The binder covered a largely helical surface of ethanolamine kinase from Haematococcus lacustris, where aromatic and aliphatic side chains lay among a few charged ones.

Target sequence: MAEDAAVKEMGQPPGAESQDVPAVLSDAQLDKLCAEADLFALVSHTFWGIWALVQARYSPIDFDYLEYSAMRWREYHRRKPDTFTAAKQAFLPAA

Starting minibinder, 85 residues: QMSLGQKAFEFLAEFADKIDNSPDISAAINAAIKNDGDDDDDFDDDIIEEIVSMFEMMLESDAFREFFPGFSDDFFDRFLAFRRR

The two are predicted to dock like this:
Amino acid sequence: MAEDAAVKEMGQPPGAESQDVPAVLSDAQLDKLCAEADLFALVSHTFWGIWALVQARYSPIDFDYLEYSAMRWREYHRRKPDTFTAAKQAFLPAA
Amino acid sequence: QMSLGQKAFEFLAEFADKIDNSPDISAAINAAIKNDGDDDDDFDDDIIEEIVSMFEMMLESDAFREFFPGFSDDFFDRFLAFRRR
């Protein structure tokens, strides 16, 4: 699946390029990487969502900044519960 | 030994908490989501000042600069000059 998409053909990242020869990364390592990627995506949604609210007020440009902000905030709300749950599991040791 | 993922999570948790504790910001976001934000009355000065303050907090965060190291100082200068404070 993802492996098929990325793997042997890549001429690509060595990373372990494909480095992810099976069994090299544990499930916990994969969960942490996914949680991190999801956190960055969520940061991006909040950043552009707020930026667009500012632009809607102040920008003279004829662009639907409110609709753009709405798209980012809908995605933020959609992703937030799972992203935070995964982050708590990945980055908050047994507190 | 805080990883970049931990920094992002702490940033987002603090940021989400500020949104949840600001009825005016939450209302502006909800208005935008409903596509009702075409009305001028949705953005009175107090709401706009809170929104701008949150955006400045993002831009000044050490963690944020690590997330997006490619943002130029010109981007920050344009925003700060745009906002008079």

Every structure here, and every gain, loss or lack of change in binding, was computed rather than measured. Each mutant was made from the best design so far, the incumbent, and compared with it. Mutations always refer to the binder.

## Mutant 1

F9->V/I29->W/F68->T was predicted to weaken binding greatly. In the incumbent, F9 on helix 1 nestled among target L39, F84, A87, K88 and L92, while binder I29 and F68 met target W73 and V43, respectively. Valine may have underfilled the first site, but the mutant could not be placed reliably on the target.

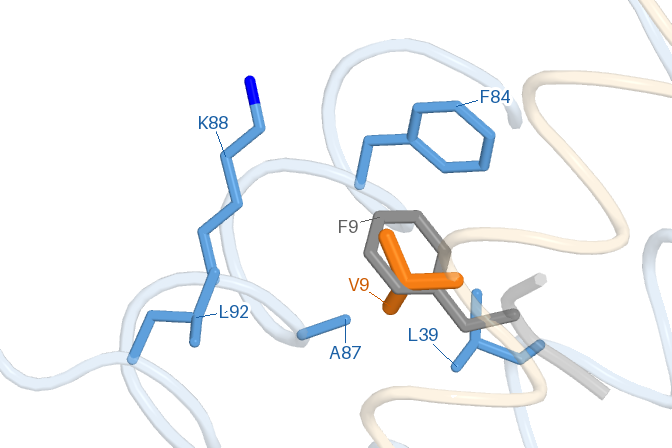
F9->V beside target L39, F84 and L92, with the old side chain gray, the new one orange and target residues blue. Throughout, dashed lines are the polar contacts of just the one model drawn; the text goes by what most predictions agree on, which may be fewer bonds.

## Mutant 2

With S3->Q/L12->K/F43->L, predicted binding was sharply reduced, and no dependable complex emerged. Binder L12 had occupied a hydrophobic patch formed by target L39, L42, V43 and F84. Burying a charge is costly, making the lysine a plausible cause.

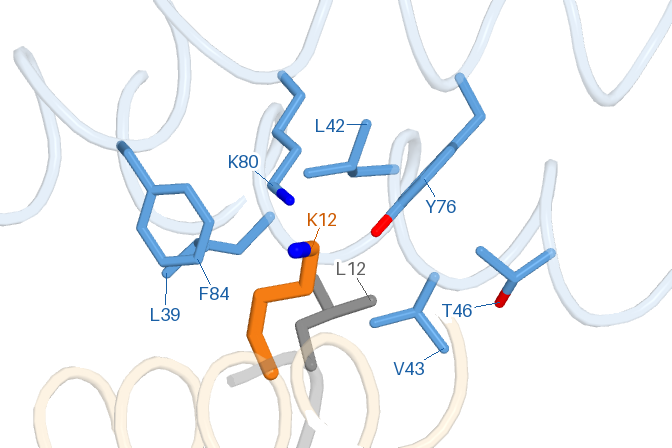
L12->K among target L39, L42, V43 and F84.

## Mutant 3

F9->L/I29->V/F64->E was predicted to impair binding severely. It removed the ring at position 9 and put a carboxylate where helix 4 had touched target F47. Either could have hurt, but the modelled placement was too uncertain to show new contacts.

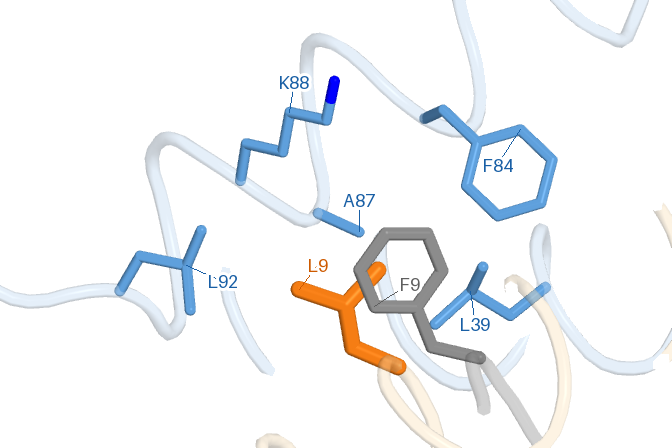
F9->L near target L39, F84 and L92.

## Mutant 4

Predicted binding was reduced by L4->T/I19->N/F64->M. Binder T4 still met target F40, and M64 reached target V43 as well as F47. However, the polar N19 lost target W73, and binder I33 lost its packing and backbone hydrogen bond to target R74, suggesting that this end of the interface had loosened.

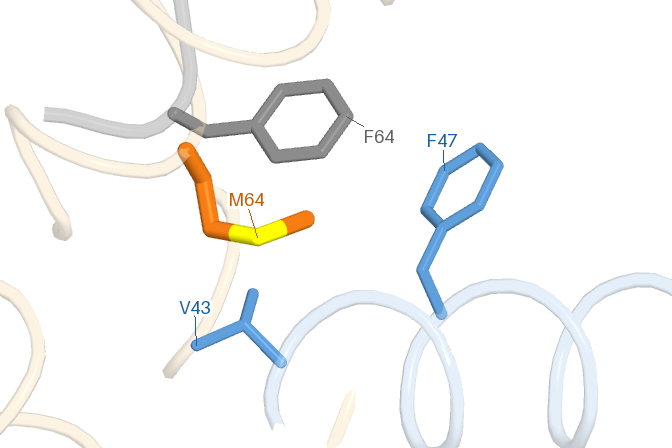
F64->M beside target V43 and F47.

## Mutant 5

I48->M was predicted to strengthen binding, and this mutant became the incumbent. Both side chains, on helix 3, rested against target R57 and Y58, while binder F43 lost its contact with target L53. Flexible, unbranched methionine may have fitted better, though the contacts alone did not explain the gain.

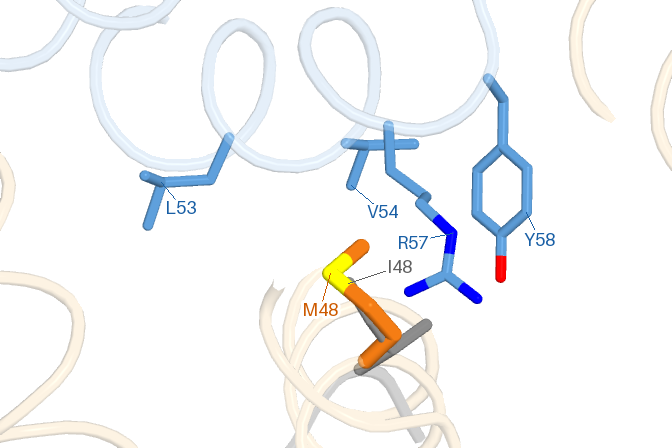
I48->M beside target R57 and Y58.

## Mutant 6

S3->A/A13->W/F67->H greatly reduced predicted binding. The new tryptophan on helix 1 reached target F84 and K88, but binder F9 lost target F84 and binder L12 lost target L39. Binder H67 kept target F40 without V43. The bulky tryptophan may have won its contacts by displacing its neighbours.

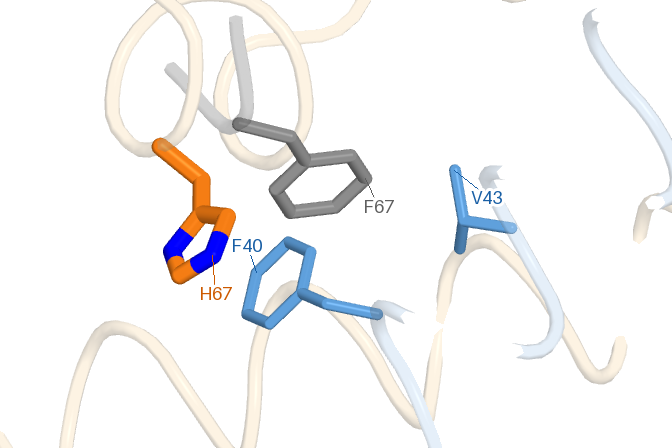
F67->H near target F40 and V43.

## Mutant 7

F11->Y/A16->I/F55->Y was predicted to weaken binding. Both tyrosines retained the old contacts, with Y55 adding target V54, and binder I16 settled against target K80 and F84. Hydroxyls in nonpolar surroundings may have carried a cost, but the contacts offered no clear explanation.

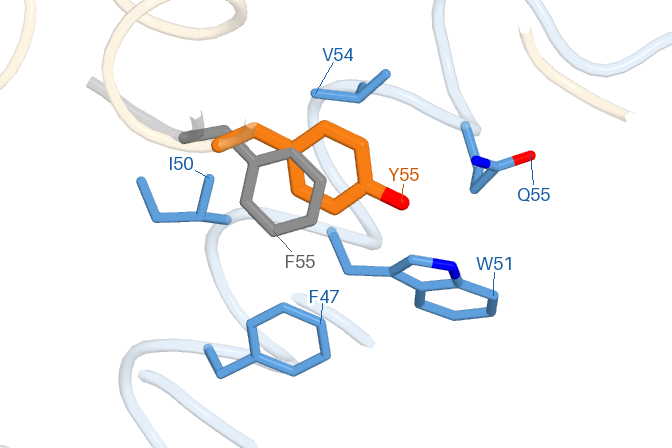
F55->Y against target F47, I50, W51 and V54.

## Mutant 8

For L4->F/A16->V/F67->Y, predicted binding was much reduced. Binder F4 stayed on target F40, V16 engaged target Y76, K80 and F84, and Y67 traded target V43 for a hydrogen bond to E36. Elsewhere, contacts with target S44, V54 and W73 disappeared. As in mutant 7, enlarging A16 may have shifted the binder.

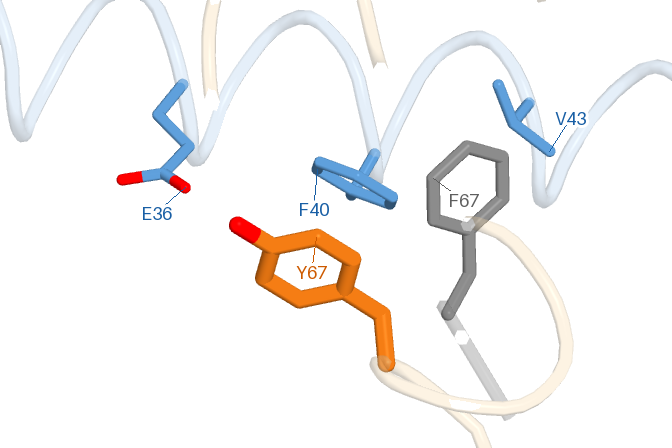
F67->Y near target E36, F40 and V43.

## Mutant 9

F11->M/F15->M/F64->I was predicted to impair binding. Binder M11 held on to target V43, but position 15 exchanged target T46 and W73 for I50, and position 64 kept target F47 while losing V43. Removing three broad rings probably thinned the hydrophobic packing.

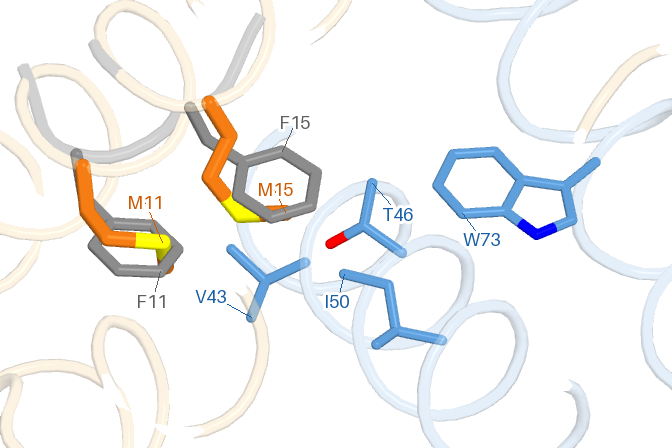
F15->M and F11->M with target V43, T46, I50 and W73.

## Mutant 10

F9->Y/F79->I/F82->M left predicted binding essentially unchanged, so the incumbent stayed. Binder Y9 preserved the phenylalanine's contacts, suggesting that this site accepted another aromatic ring. On helix 5, position 79 moved from target V54 to W51, and position 82 left target Y58 and only grazed Q55.

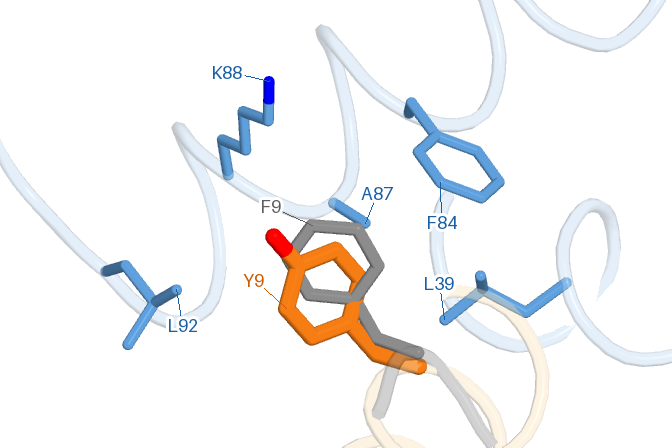
F9->Y among target L39, F84, A87, K88 and L92.

## Mutant 11

Predicted binding was reduced with F11->D/L12->T/F71->V. Binder D11 no longer held target V43, T12 lost target L42, and V71, in a loop, let go of target F47 and W48. A new salt bridge from binder D20 to target K80 apparently could not offset the lost nonpolar contact.

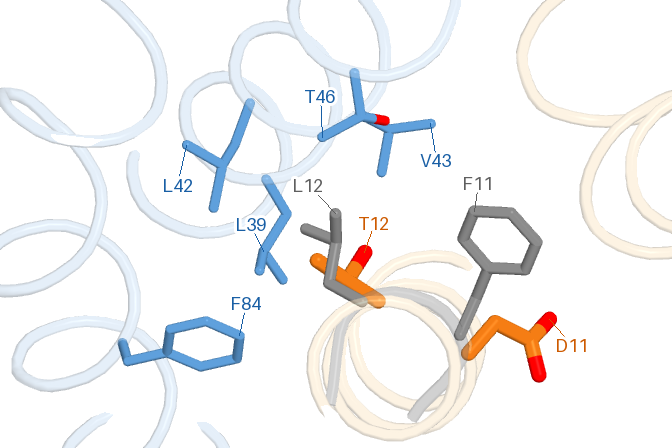
L12->T and F11->D near target L39, L42, V43 and F84.

## Mutant 12

A32->S/F64->L/F79->R was predicted to weaken binding. Like the alanine before it, S32 on helix 2 only brushed the patch around target L53, L66 and A70. Binder L64 lost target V43 and R79 lost target V54, so diminished hydrophobic packing was again a likely reason.

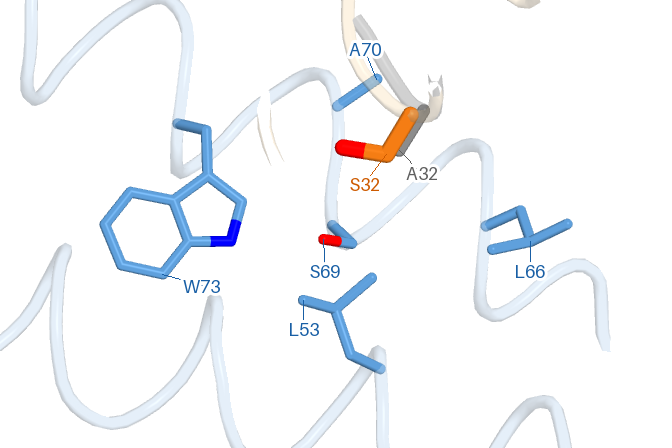
A32->S facing target L53, L66 and A70.

## Mutant 13

A32->V/I33->M/F43->I was predicted to improve binding, and all three mutations joined M48 in the incumbent. Binder V32 now pressed against target L53, L66, S69 and A70, while M33 added target H77 to W73 and R74. The backbone hydrogen bonds from position 33 to target R74 and from loop position 43 to target R57 survived. Fuller nonpolar packing by helix 2 probably helped, although no mutation was tested alone.

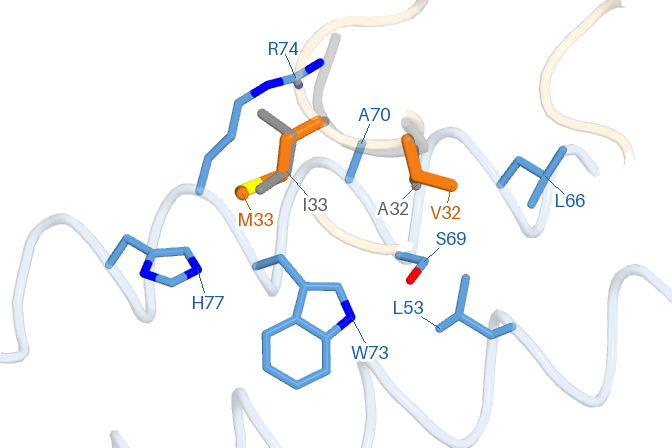
I33->M and A32->V with target L53, L66, A70, W73, R74 and H77.

## Mutant 14

After F55->L, predicted binding was about the same, and the mutation was not kept. Leucine on helix 3 retained target F47 and I50 and exchanged W51 for V54. This position seemed content with hydrophobic bulk, with or without a ring.

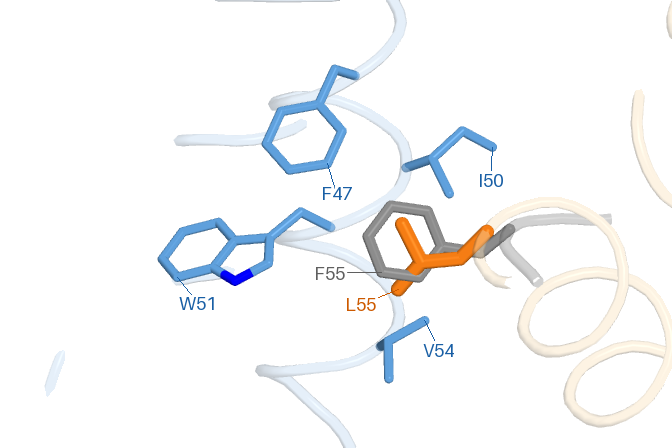
F55->L beside target F47, I50, W51 and V54.

## Mutant 15

Predicted binding was improved by I51->L/M58->F/F67->E, which became the incumbent. On helix 3, L51 added target I50 to L53, and F58 added target V43 to T46 and F47. Binder E67 still touched target F40 but sat close to the like charge of target E36. Better packing may have outweighed that repulsion; a successful combination does not show that each mutation helped.

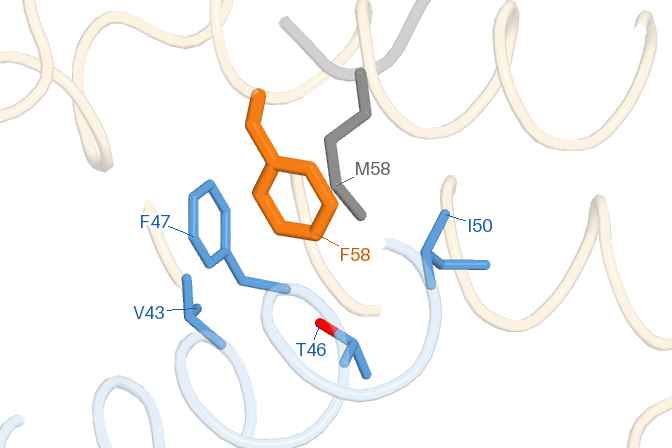
M58->F against target V43, T46 and F47.

## Mutant 16

I29->M/F75->L/R83->Q was predicted to weaken binding drastically. Binder M29 kept target W73 and Q83 added target V54 to Y58, but L75 on helix 5 lost target F47. Binder I19, M48 and L51 also shed contacts while others gained them, leaving the size of the drop unexplained.

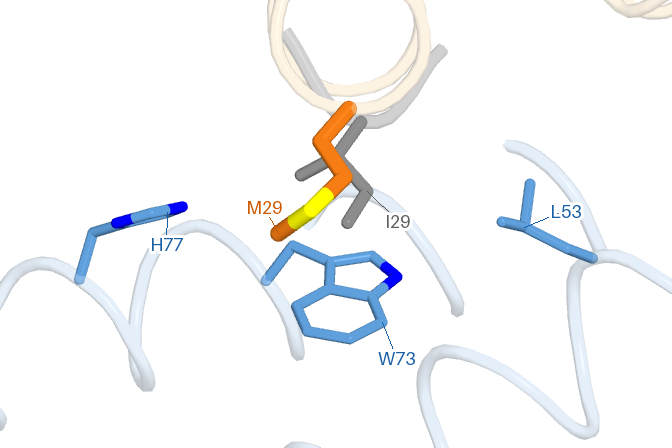
I29->M near target L53, W73 and H77.

## The resulting design

Mutant 15 was the best overall, with predicted binding far stronger than at the start. It carried A32->V/I33->M/F43->I/I48->M/I51->L/M58->F/F67->E.

Final sequence: QMSLGQKAFEFLAEFADKIDNSPDISAAINAVMKNDGDDDDDIDDDIMEELVSMFEMFLESDAFREEFPGFSDDFFDRFLAFRRR

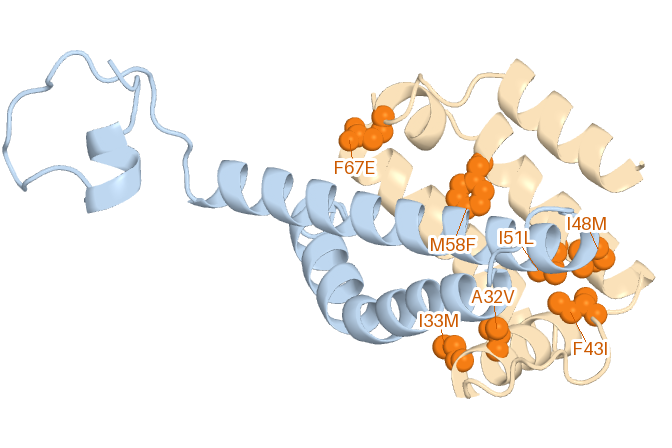
The final complex, with the target pale blue, the binder pale orange and side chains that differ from the start as orange spheres.

The predictions favored a binder that covered this target with closely fitted hydrophobic side chains. On helix 1, that meant an aromatic ring at 9 and leucine at 12 against target L39 and F84, with F15 and I19 retained. Helix 2 did best with valine at 32 near target L53 and L66, and methionine at 33 along target W73 and H77. Helix 3 favored methionine at 48, the only gain isolated to one mutation, along with leucine at 51, phenylalanine or leucine at 55, and phenylalanine at 58. Binder phenylalanines 64, 71 and 75 surrounded target F47. Backbone hydrogen bonds to target E36, R57 and R74, and a salt bridge from binder D45 to target R57, completed the interface.

Judging from combined mutations, the predictions disfavored polar or charged replacements at binder positions 11, 12 and 19, smaller side chains at 9, loss of the rings around target F47, and extra bulk at 13 or 16, even when that bulk made new contacts.